# A nanobody on the helical face of a polyhydroxyalkanoic acid system protein

The surface this nanobody covers is mostly helical, mixing charged side chains with small alanines and glycines and a tyrosine near the C-terminus. It belongs to the target, a polyhydroxyalkanoic acid system protein from Bradymonadales. Every structure and outcome here is a computed prediction, with nothing measured in a lab.

Target sequence: MSDISIKRPHGMNTEEAKAKVHGIVADIEGEFPSLVNNISWNDDKSHAKVKGKGFTGQFQVTDSDVMIDIDLSLFARPFKGKVEERIVSRMSEYFG

Starting nanobody: EVQLVESGGGVVQPGGSLRLSCAASGFTFSSYIMYWYRQAAGIERELIASIARYGSAFYVDSVKGRFTISRDNSENTMYLQMNSLRAEDTGLYYCAAFNPDPSRPKEIYWGQGTLVTVSS

Backbone model:
Amino acid sequence: MSDISIKRPHGMNTEEAKAKVHGIVADIEGEFPSLVNNISWNDDKSHAKVKGKGFTGQFQVTDSDVMIDIDLSLFARPFKGKVEERIVSRMSEYFG
Amino acid sequence: EVQLVESGGGVVQPGGSLRLSCAASGFTFSSYIMYWYRQAAGIERELIASIARYGSAFYVDSVKGRFTISRDNSENTMYLQMNSLRAEDTGLYYCAAFNPDPSRPKEIYWGQGTLVTVSS
């Protein structure tokens, strides 16, 4: 079970949802460049795996939903609330 | 004060190429995620490509491998290189700009569009 698990309907064309998730992942990398070690995408860009210092994340897009799962290291777990708040805020900016 | 001005549209035969430009002014270009949309007659505007502030690009499947998005932050300009054009690429092409900074009001800026016609 992930430390943070968010699922919400996107209500749009799947490709637009993928572009928005790509934007969110790019923002995380750009805002926290020293924390993000690696980002890998599958071929159709419906799934991203993000590895960073103290966390791993998965970002997924289906035809109906965006799903985000974040695992935090024991050291990073005290920041769970702040991490979750930031991700929810980004979701609201991109998806409404 | 904010302006996005697209250029480079025109008439081209199938299989041809065009390079679109989007010149930006009135904002800090390097802080914005940039998008290309297109709108064919009778259809809603659709996203075709985006480019993050740091250069990472996303493409929809219908243009992947044929179109290349790029940006030059020193010239405040985004580009779309379109190769292997098809009749279904005909439409009005818009650039759009979005600043994801949570300390700013959420705004998206749109250009007026440049027309691309692919006809045999």

Numbering runs sequentially along each chain rather than by an antibody scheme. Each candidate mutates the parent, the best nanobody so far, and is compared with it.

## The CDR loops along the target helices

Problem: Binder Tyr35 grazes target Tyr94, Ala57 makes a backbone hydrogen bond to target Lys45, and Lys106 lies against target Glu93 while hydrogen-bonding to the Ser92 backbone. What follows from Tyr35 to Ile, Ala57 to His and Lys106 to His together?

Solution: Predicted binding is reduced, and the complex cannot be modelled reliably. No single mutation can be blamed.

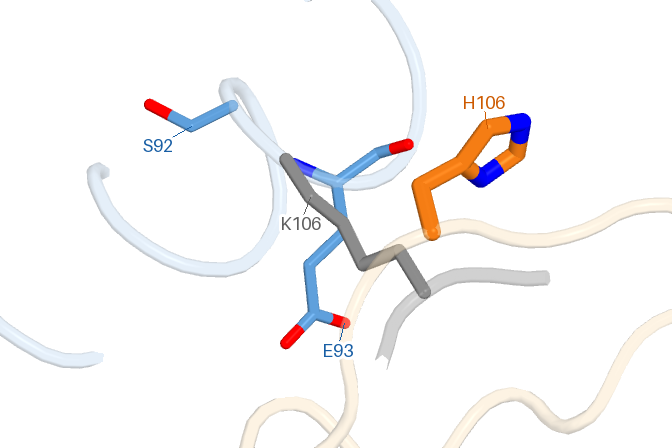
Lys106 (old, gray) to His (new, orange), overlaid on the parent's pose beside target Ser92 and Glu93 (blue). Dashes in these pictures mark polar contacts in a single prediction; the text goes by what most predictions agree on, which may be fewer bonds.

Problem: What does Ala57 to Ile do alone, at the CDR2 position whose backbone bonds to target Lys45?

Solution: The candidate ranks lower, with no dependable pose. A bulkier side chain may disturb that backbone contact.

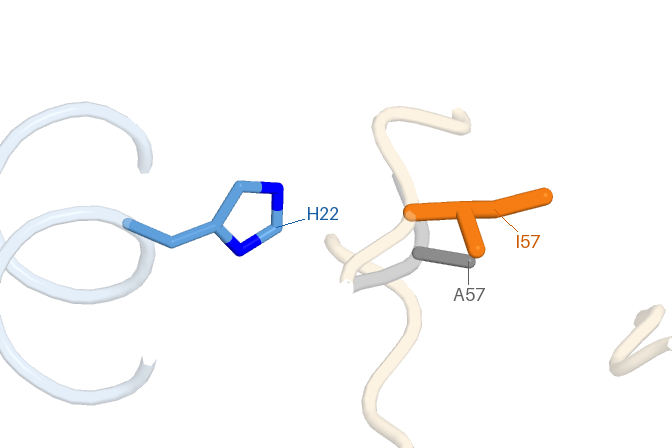
Ala57 to Ile, near target His22.

Problem: Ala52 in CDR2 only brushes target Ala26. How does Ala52 to Tyr fare?

Solution: It is predicted to bind much more tightly and becomes the parent. Tyr52 hydrogen-bonds to the backbone of target Ala19 and covers His22, Gly23 and Ala26, probably filling space left by the helix's small residues. Elsewhere, binder Pro102 meets target Glu93, while Ser56 loses its hydrogen bond to target His22 and Phe98 draws back from target Glu93 and Tyr94.

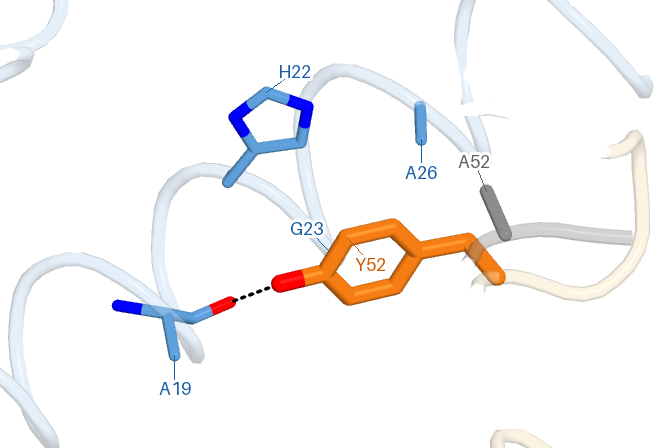
Ala52 to Tyr, with target Ala19, His22, Gly23 and Ala26.

Problem: Binder Ser50 grazes target Ala19, Phe58 rests on target Lys18, Ala19, His22 and Lys45, and Pro102 meets target Glu93. What about Ser50 to Tyr, Phe58 to Tyr and Pro102 to His?

Solution: The combination is predicted to impair binding greatly, and its placement is uncertain. Crowding at position 50 is possible, but the effects cannot be separated.

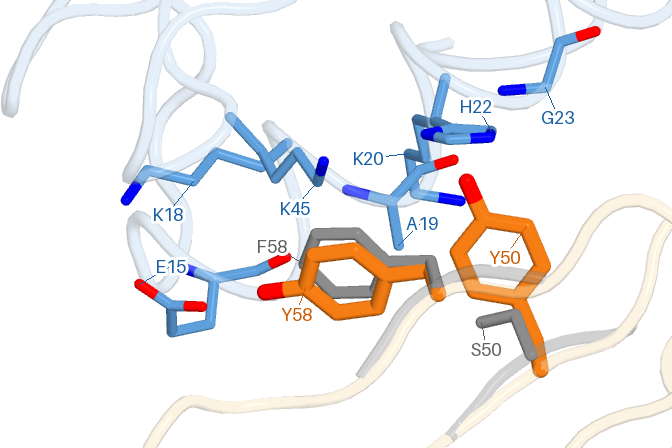
Phe58 to Tyr and Ser50 to Tyr, overlaid on the parent's pose near target Lys18, Ala19 and His22.

Problem: Binder Tyr52 spans the target helix from Ala19 to Ala26, while Phe98 skims target Glu93 and Pro102 rests against it. How do Tyr52 to Asn, Phe98 to Ile and Pro102 to Ala compare?

Solution: This candidate ranks far lower and yields no trustworthy complex. Shrinking all three side chains at once may remove too much contact surface.

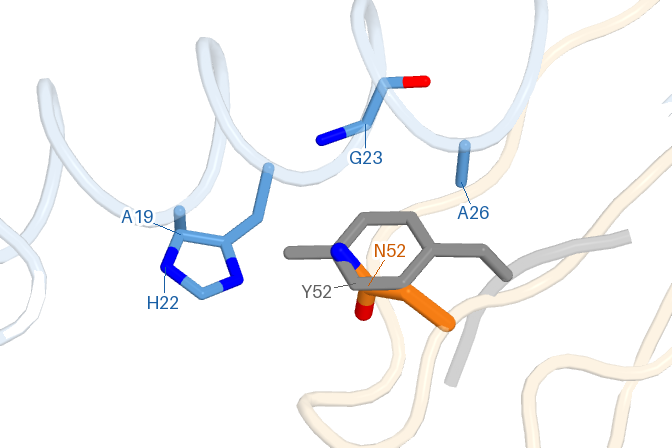
Tyr52 to Asn, with target Ala19, His22, Gly23 and Ala26.

## The aromatic side chains of CDR2 and CDR3

Problem: Phe98 in CDR3 scarcely reaches target Glu93. Does Phe98 to His matter?

Solution: Predicted binding is sharply reduced. His98 makes only glancing contact with target Lys20 and Glu93, so the contacts do not explain the size of the loss.

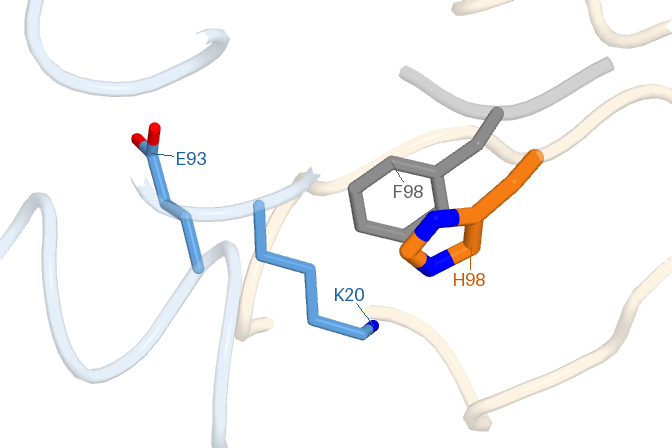
Phe98 to His, near target Lys20 and Glu93.

Problem: The ring of binder Phe58 sits against target Lys18, Ala19, His22 and Lys45. What happens with Phe58 to Val?

Solution: The candidate is predicted to bind far more weakly, without a reliable pose. Valine is hydrophobic too, but probably too short to span the histidine ring and the lysines' carbon chains.

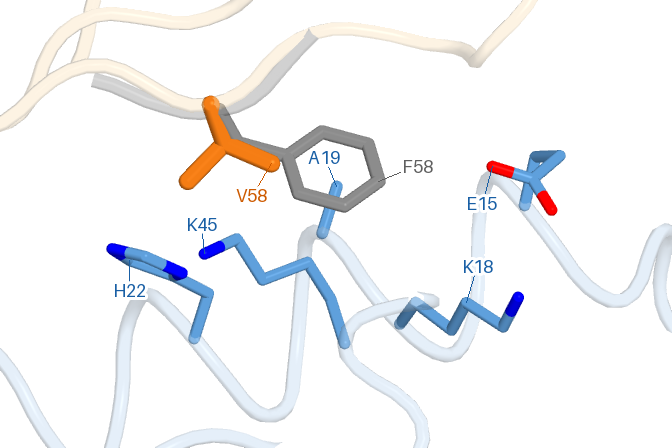
Phe58 to Val, overlaid on the parent's pose by target Lys18, Ala19, His22 and Lys45.

Problem: Tyr54 in CDR2 lies over target Gly30 and Glu31. What is the effect of Tyr54 to Asn?

Solution: It ranks far lower, and no clear arrangement emerges. Glycine leaves a flat patch on a helix, which a ring likely covers better than a small amide does.

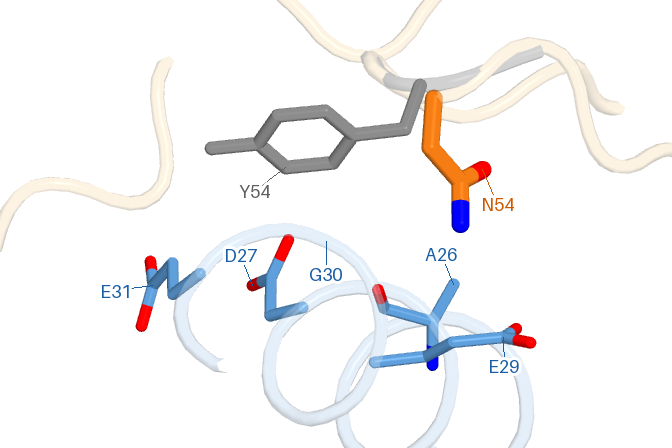
Tyr54 to Asn, overlaid on the parent's pose near target Asp27, Gly30 and Glu31.

Problem: Binder Tyr52 bonds to the backbone of target Ala19 and covers His22, Gly23 and Ala26. How does Tyr52 to Gln do?

Solution: The mutation is predicted to weaken binding greatly, leaving the pose in doubt. Glutamine can form hydrogen bonds, but in this parent its flexible chain may find none that make up for the ring.

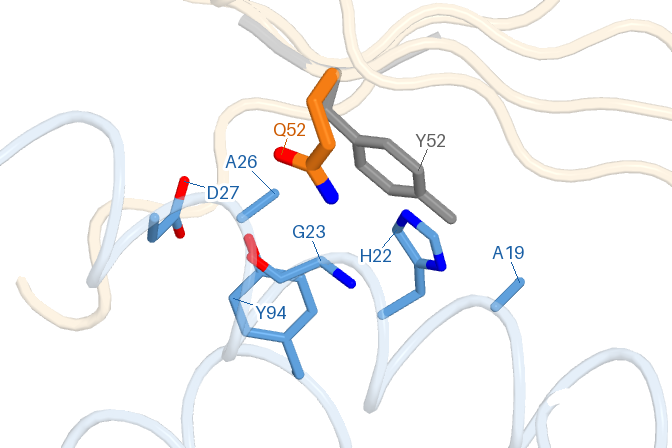
Tyr52 to Gln, overlaid on the parent's pose by target Ala19, His22, Gly23 and Ala26.

Problem: Binder Tyr54 touches target Gly30 and the acidic Glu31. What comes of Tyr54 to Arg?

Solution: Predicted binding is greatly reduced, and the contacts cannot be read reliably. A complementary charge apparently does not replace the ring's packing.

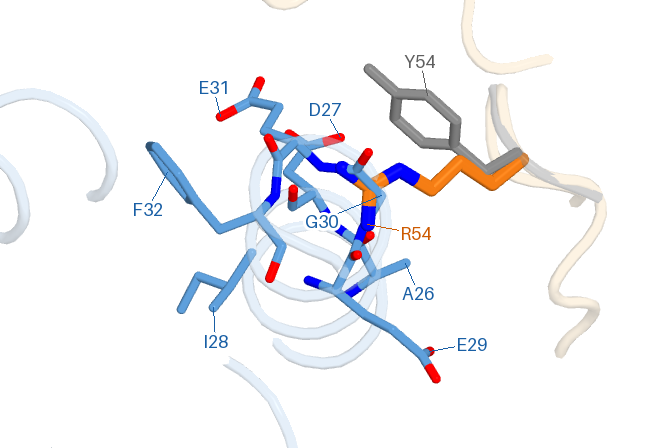
Tyr54 to Arg, overlaid on the parent's pose near target Asp27, Glu29, Gly30 and Glu31.

Problem: And Tyr54 to Val, at the same contact with target Gly30 and Glu31?

Solution: This candidate ranks far below the parent, with no settled pose. Hydrophobicity without a broad, flat face seems insufficient here.

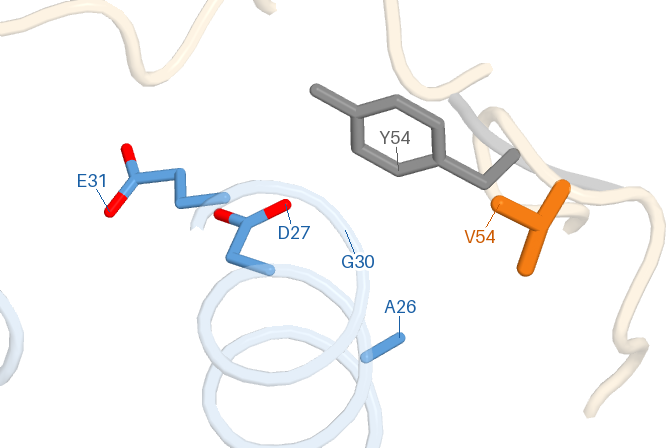
Tyr54 to Val, with target Ala26, Asp27, Gly30 and Glu31.

## Target Tyr94 and the neighboring helix

Problem: Ile33 in CDR1 leans on target Tyr94. What does Ile33 to Pro bring?

Solution: It is predicted to improve binding greatly and is carried forward. Pro33 keeps the Tyr94 contact, and new packing joins binder Tyr37, Tyr52 and Arg53 to target Glu16, Tyr94 and Asp27, respectively. Binder Phe58, Val60 and Pro100 lose their respective contacts with target Lys45, Glu15 and Tyr94. The compact, rigid proline may let the whole interface settle differently.

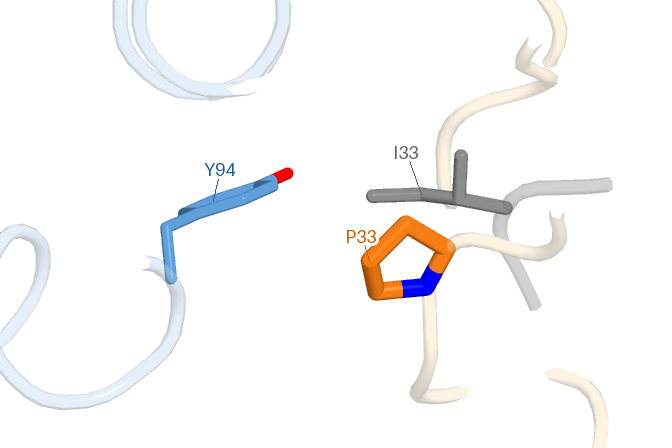
Ile33 to Pro, beside target Tyr94.

Problem: Binder Tyr52 now touches target Ala19, His22, Gly23, Ala26 and Tyr94. Phe58 covers target Lys18, Ala19 and His22, and Lys106 meets target Gly96. What results from Tyr52 to Asn, Phe58 to Tyr and Lys106 to Asn?

Solution: Predicted binding is improved, and this candidate becomes the parent. Asn52 sits against target Ala26, hydrogen-bonding to its backbone and to Asp27. Tyr58 keeps the ring's contacts, adds target Glu15 and Lys45, and hydrogen-bonds to Glu15, which binder Val60 also touches again. Asn106 stays against target Gly96. The new hydrogen bonds may outweigh the lost ring, though credit belongs to the three mutations jointly.

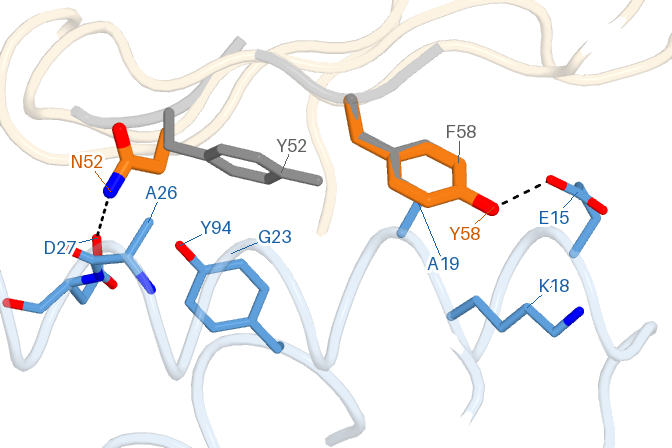
Phe58 to Tyr and Tyr52 to Asn, with target Glu15, Lys18, Ala26 and Asp27.

## The acidic patches and their surroundings

Problem: In this parent, Tyr54 rests on target Asp27, Gly30 and Glu31. How does Tyr54 to Arg fare here?

Solution: It is predicted to bind more weakly. Arg54 keeps target Gly30 and Glu31 but not Asp27, while binder Asn52 gains a hydrogen bond to the backbone of target Gly23. Arginine probably covers the patch less well than tyrosine.

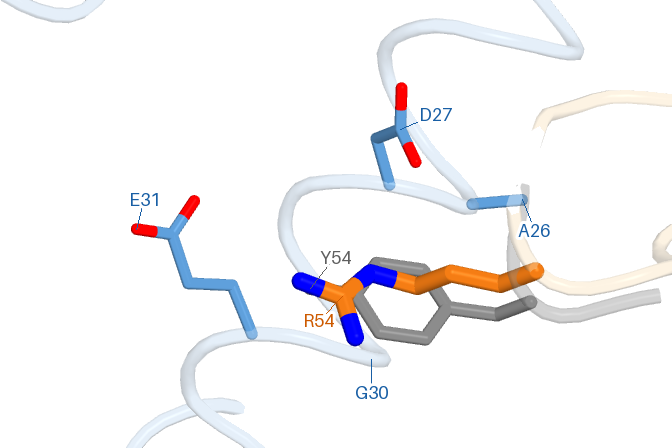
Tyr54 to Arg, with target Ala26, Asp27, Gly30 and Glu31.

Problem: Binder Ser56 lightly touches target His22 and Ala26, Tyr58 bonds to target Glu15 amid Lys18, Ala19, His22 and Lys45, and Asn106 meets target Gly96. What of Ser56 to His, Tyr58 to Asp and Asn106 to Ser?

Solution: Together they rank far lower, with no credible pose. Trading a ring for a negative charge near target Glu15 is a plausible cause, but that mutation is not isolated.

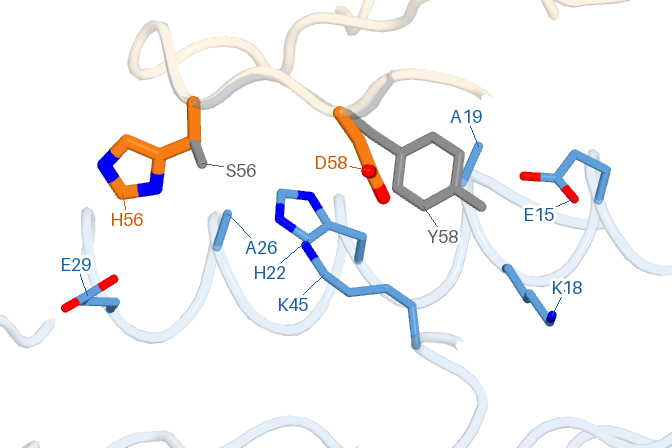
Tyr58 to Asp and Ser56 to His, overlaid on the parent's pose near target Glu15, His22 and Lys45.

Problem: Binder Pro33 sits against target Tyr94. What does Pro33 to Phe do?

Solution: It is predicted to impair binding severely, and the nanobody's position becomes uncertain. The large ring may crowd a space that suits proline better than isoleucine.

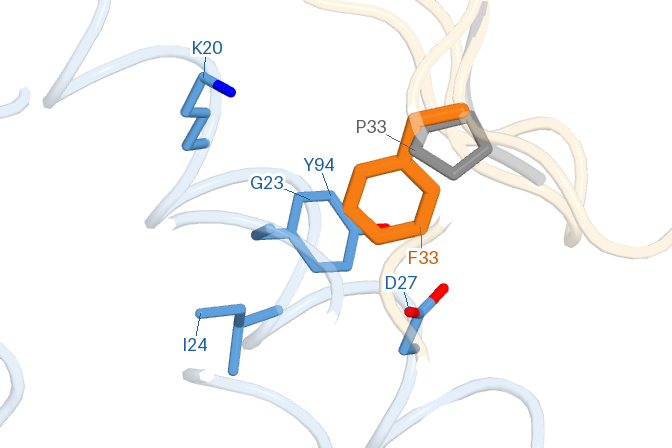
Pro33 to Phe, overlaid on the parent's pose by target Gly23, Ile24, Asp27 and Tyr94.

Problem: Arg53 in CDR2 lies against target Asp27 and forms salt bridges with it and Glu93, close to the target's like-charged Arg90. What is the outcome of Arg53 to Tyr?

Solution: Predicted binding is greatly reduced. Tyr53 touches target Asp27 and Arg90 and hydrogen-bonds to the latter, but the salt bridges are gone, which likely costs more than easing the repulsion gains. Binder Tyr58 also loses its packing with target Glu15, and Asn99 its hydrogen bond to the backbone of target Ser92.

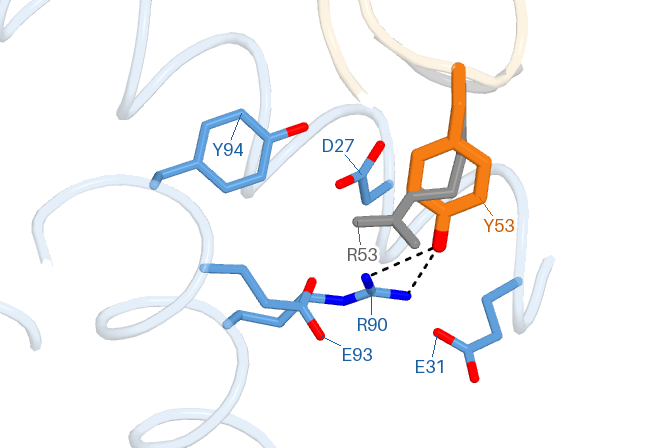
Arg53 to Tyr, with target Asp27, Arg90 and Glu93.

## The whole interface

The best design carries Ile33 to Pro, Ala52 to Asn, Phe58 to Tyr and Lys106 to Asn. It ranks far higher than the start, and its interface is modelled with confidence.

Final nanobody: EVQLVESGGGVVQPGGSLRLSCAASGFTFSSYPMYWYRQAAGIERELIASINRYGSAYYVDSVKGRFTISRDNSENTMYLQMNSLRAEDTGLYYCAAFNPDPSRPNEIYWGQGTLVTVSS

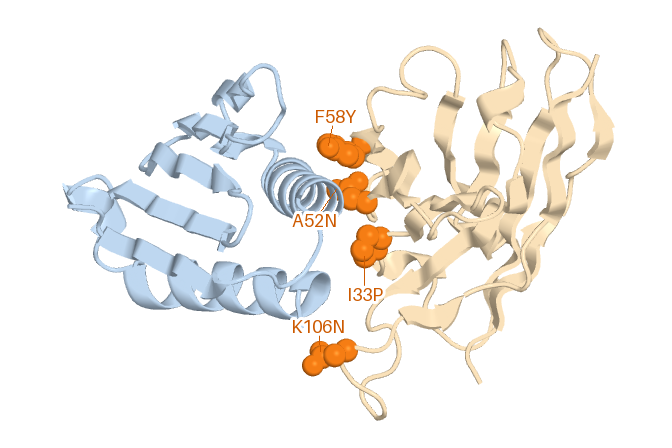
The final complex, with the target pale blue, the binder pale orange and side chains that differ from the start as orange spheres.

The predictions favor aromatic rings at both ends of the binder's CDR2 contact strip: Tyr54 over target Asp27, Gly30 and Glu31, and Tyr or Phe at 58 against target Lys18, Ala19 and His22. They also favor Arg53 pairing with target Asp27 and Glu93, a compact proline at 33 against target Tyr94, and Phe98, which finally rests on target Tyr94, Phe95 and Gly96. Binder position 52 appears to want a hydrogen bond to the target helix's backbone, supplied by Tyr or, alongside the other final mutations, by Asn.

The same predictions argue against Asn, Val or Arg at binder position 54, a short side chain at 58, Gln at 52, His at 98, added bulk at 33 or 57, and giving up the salt bridges at 53.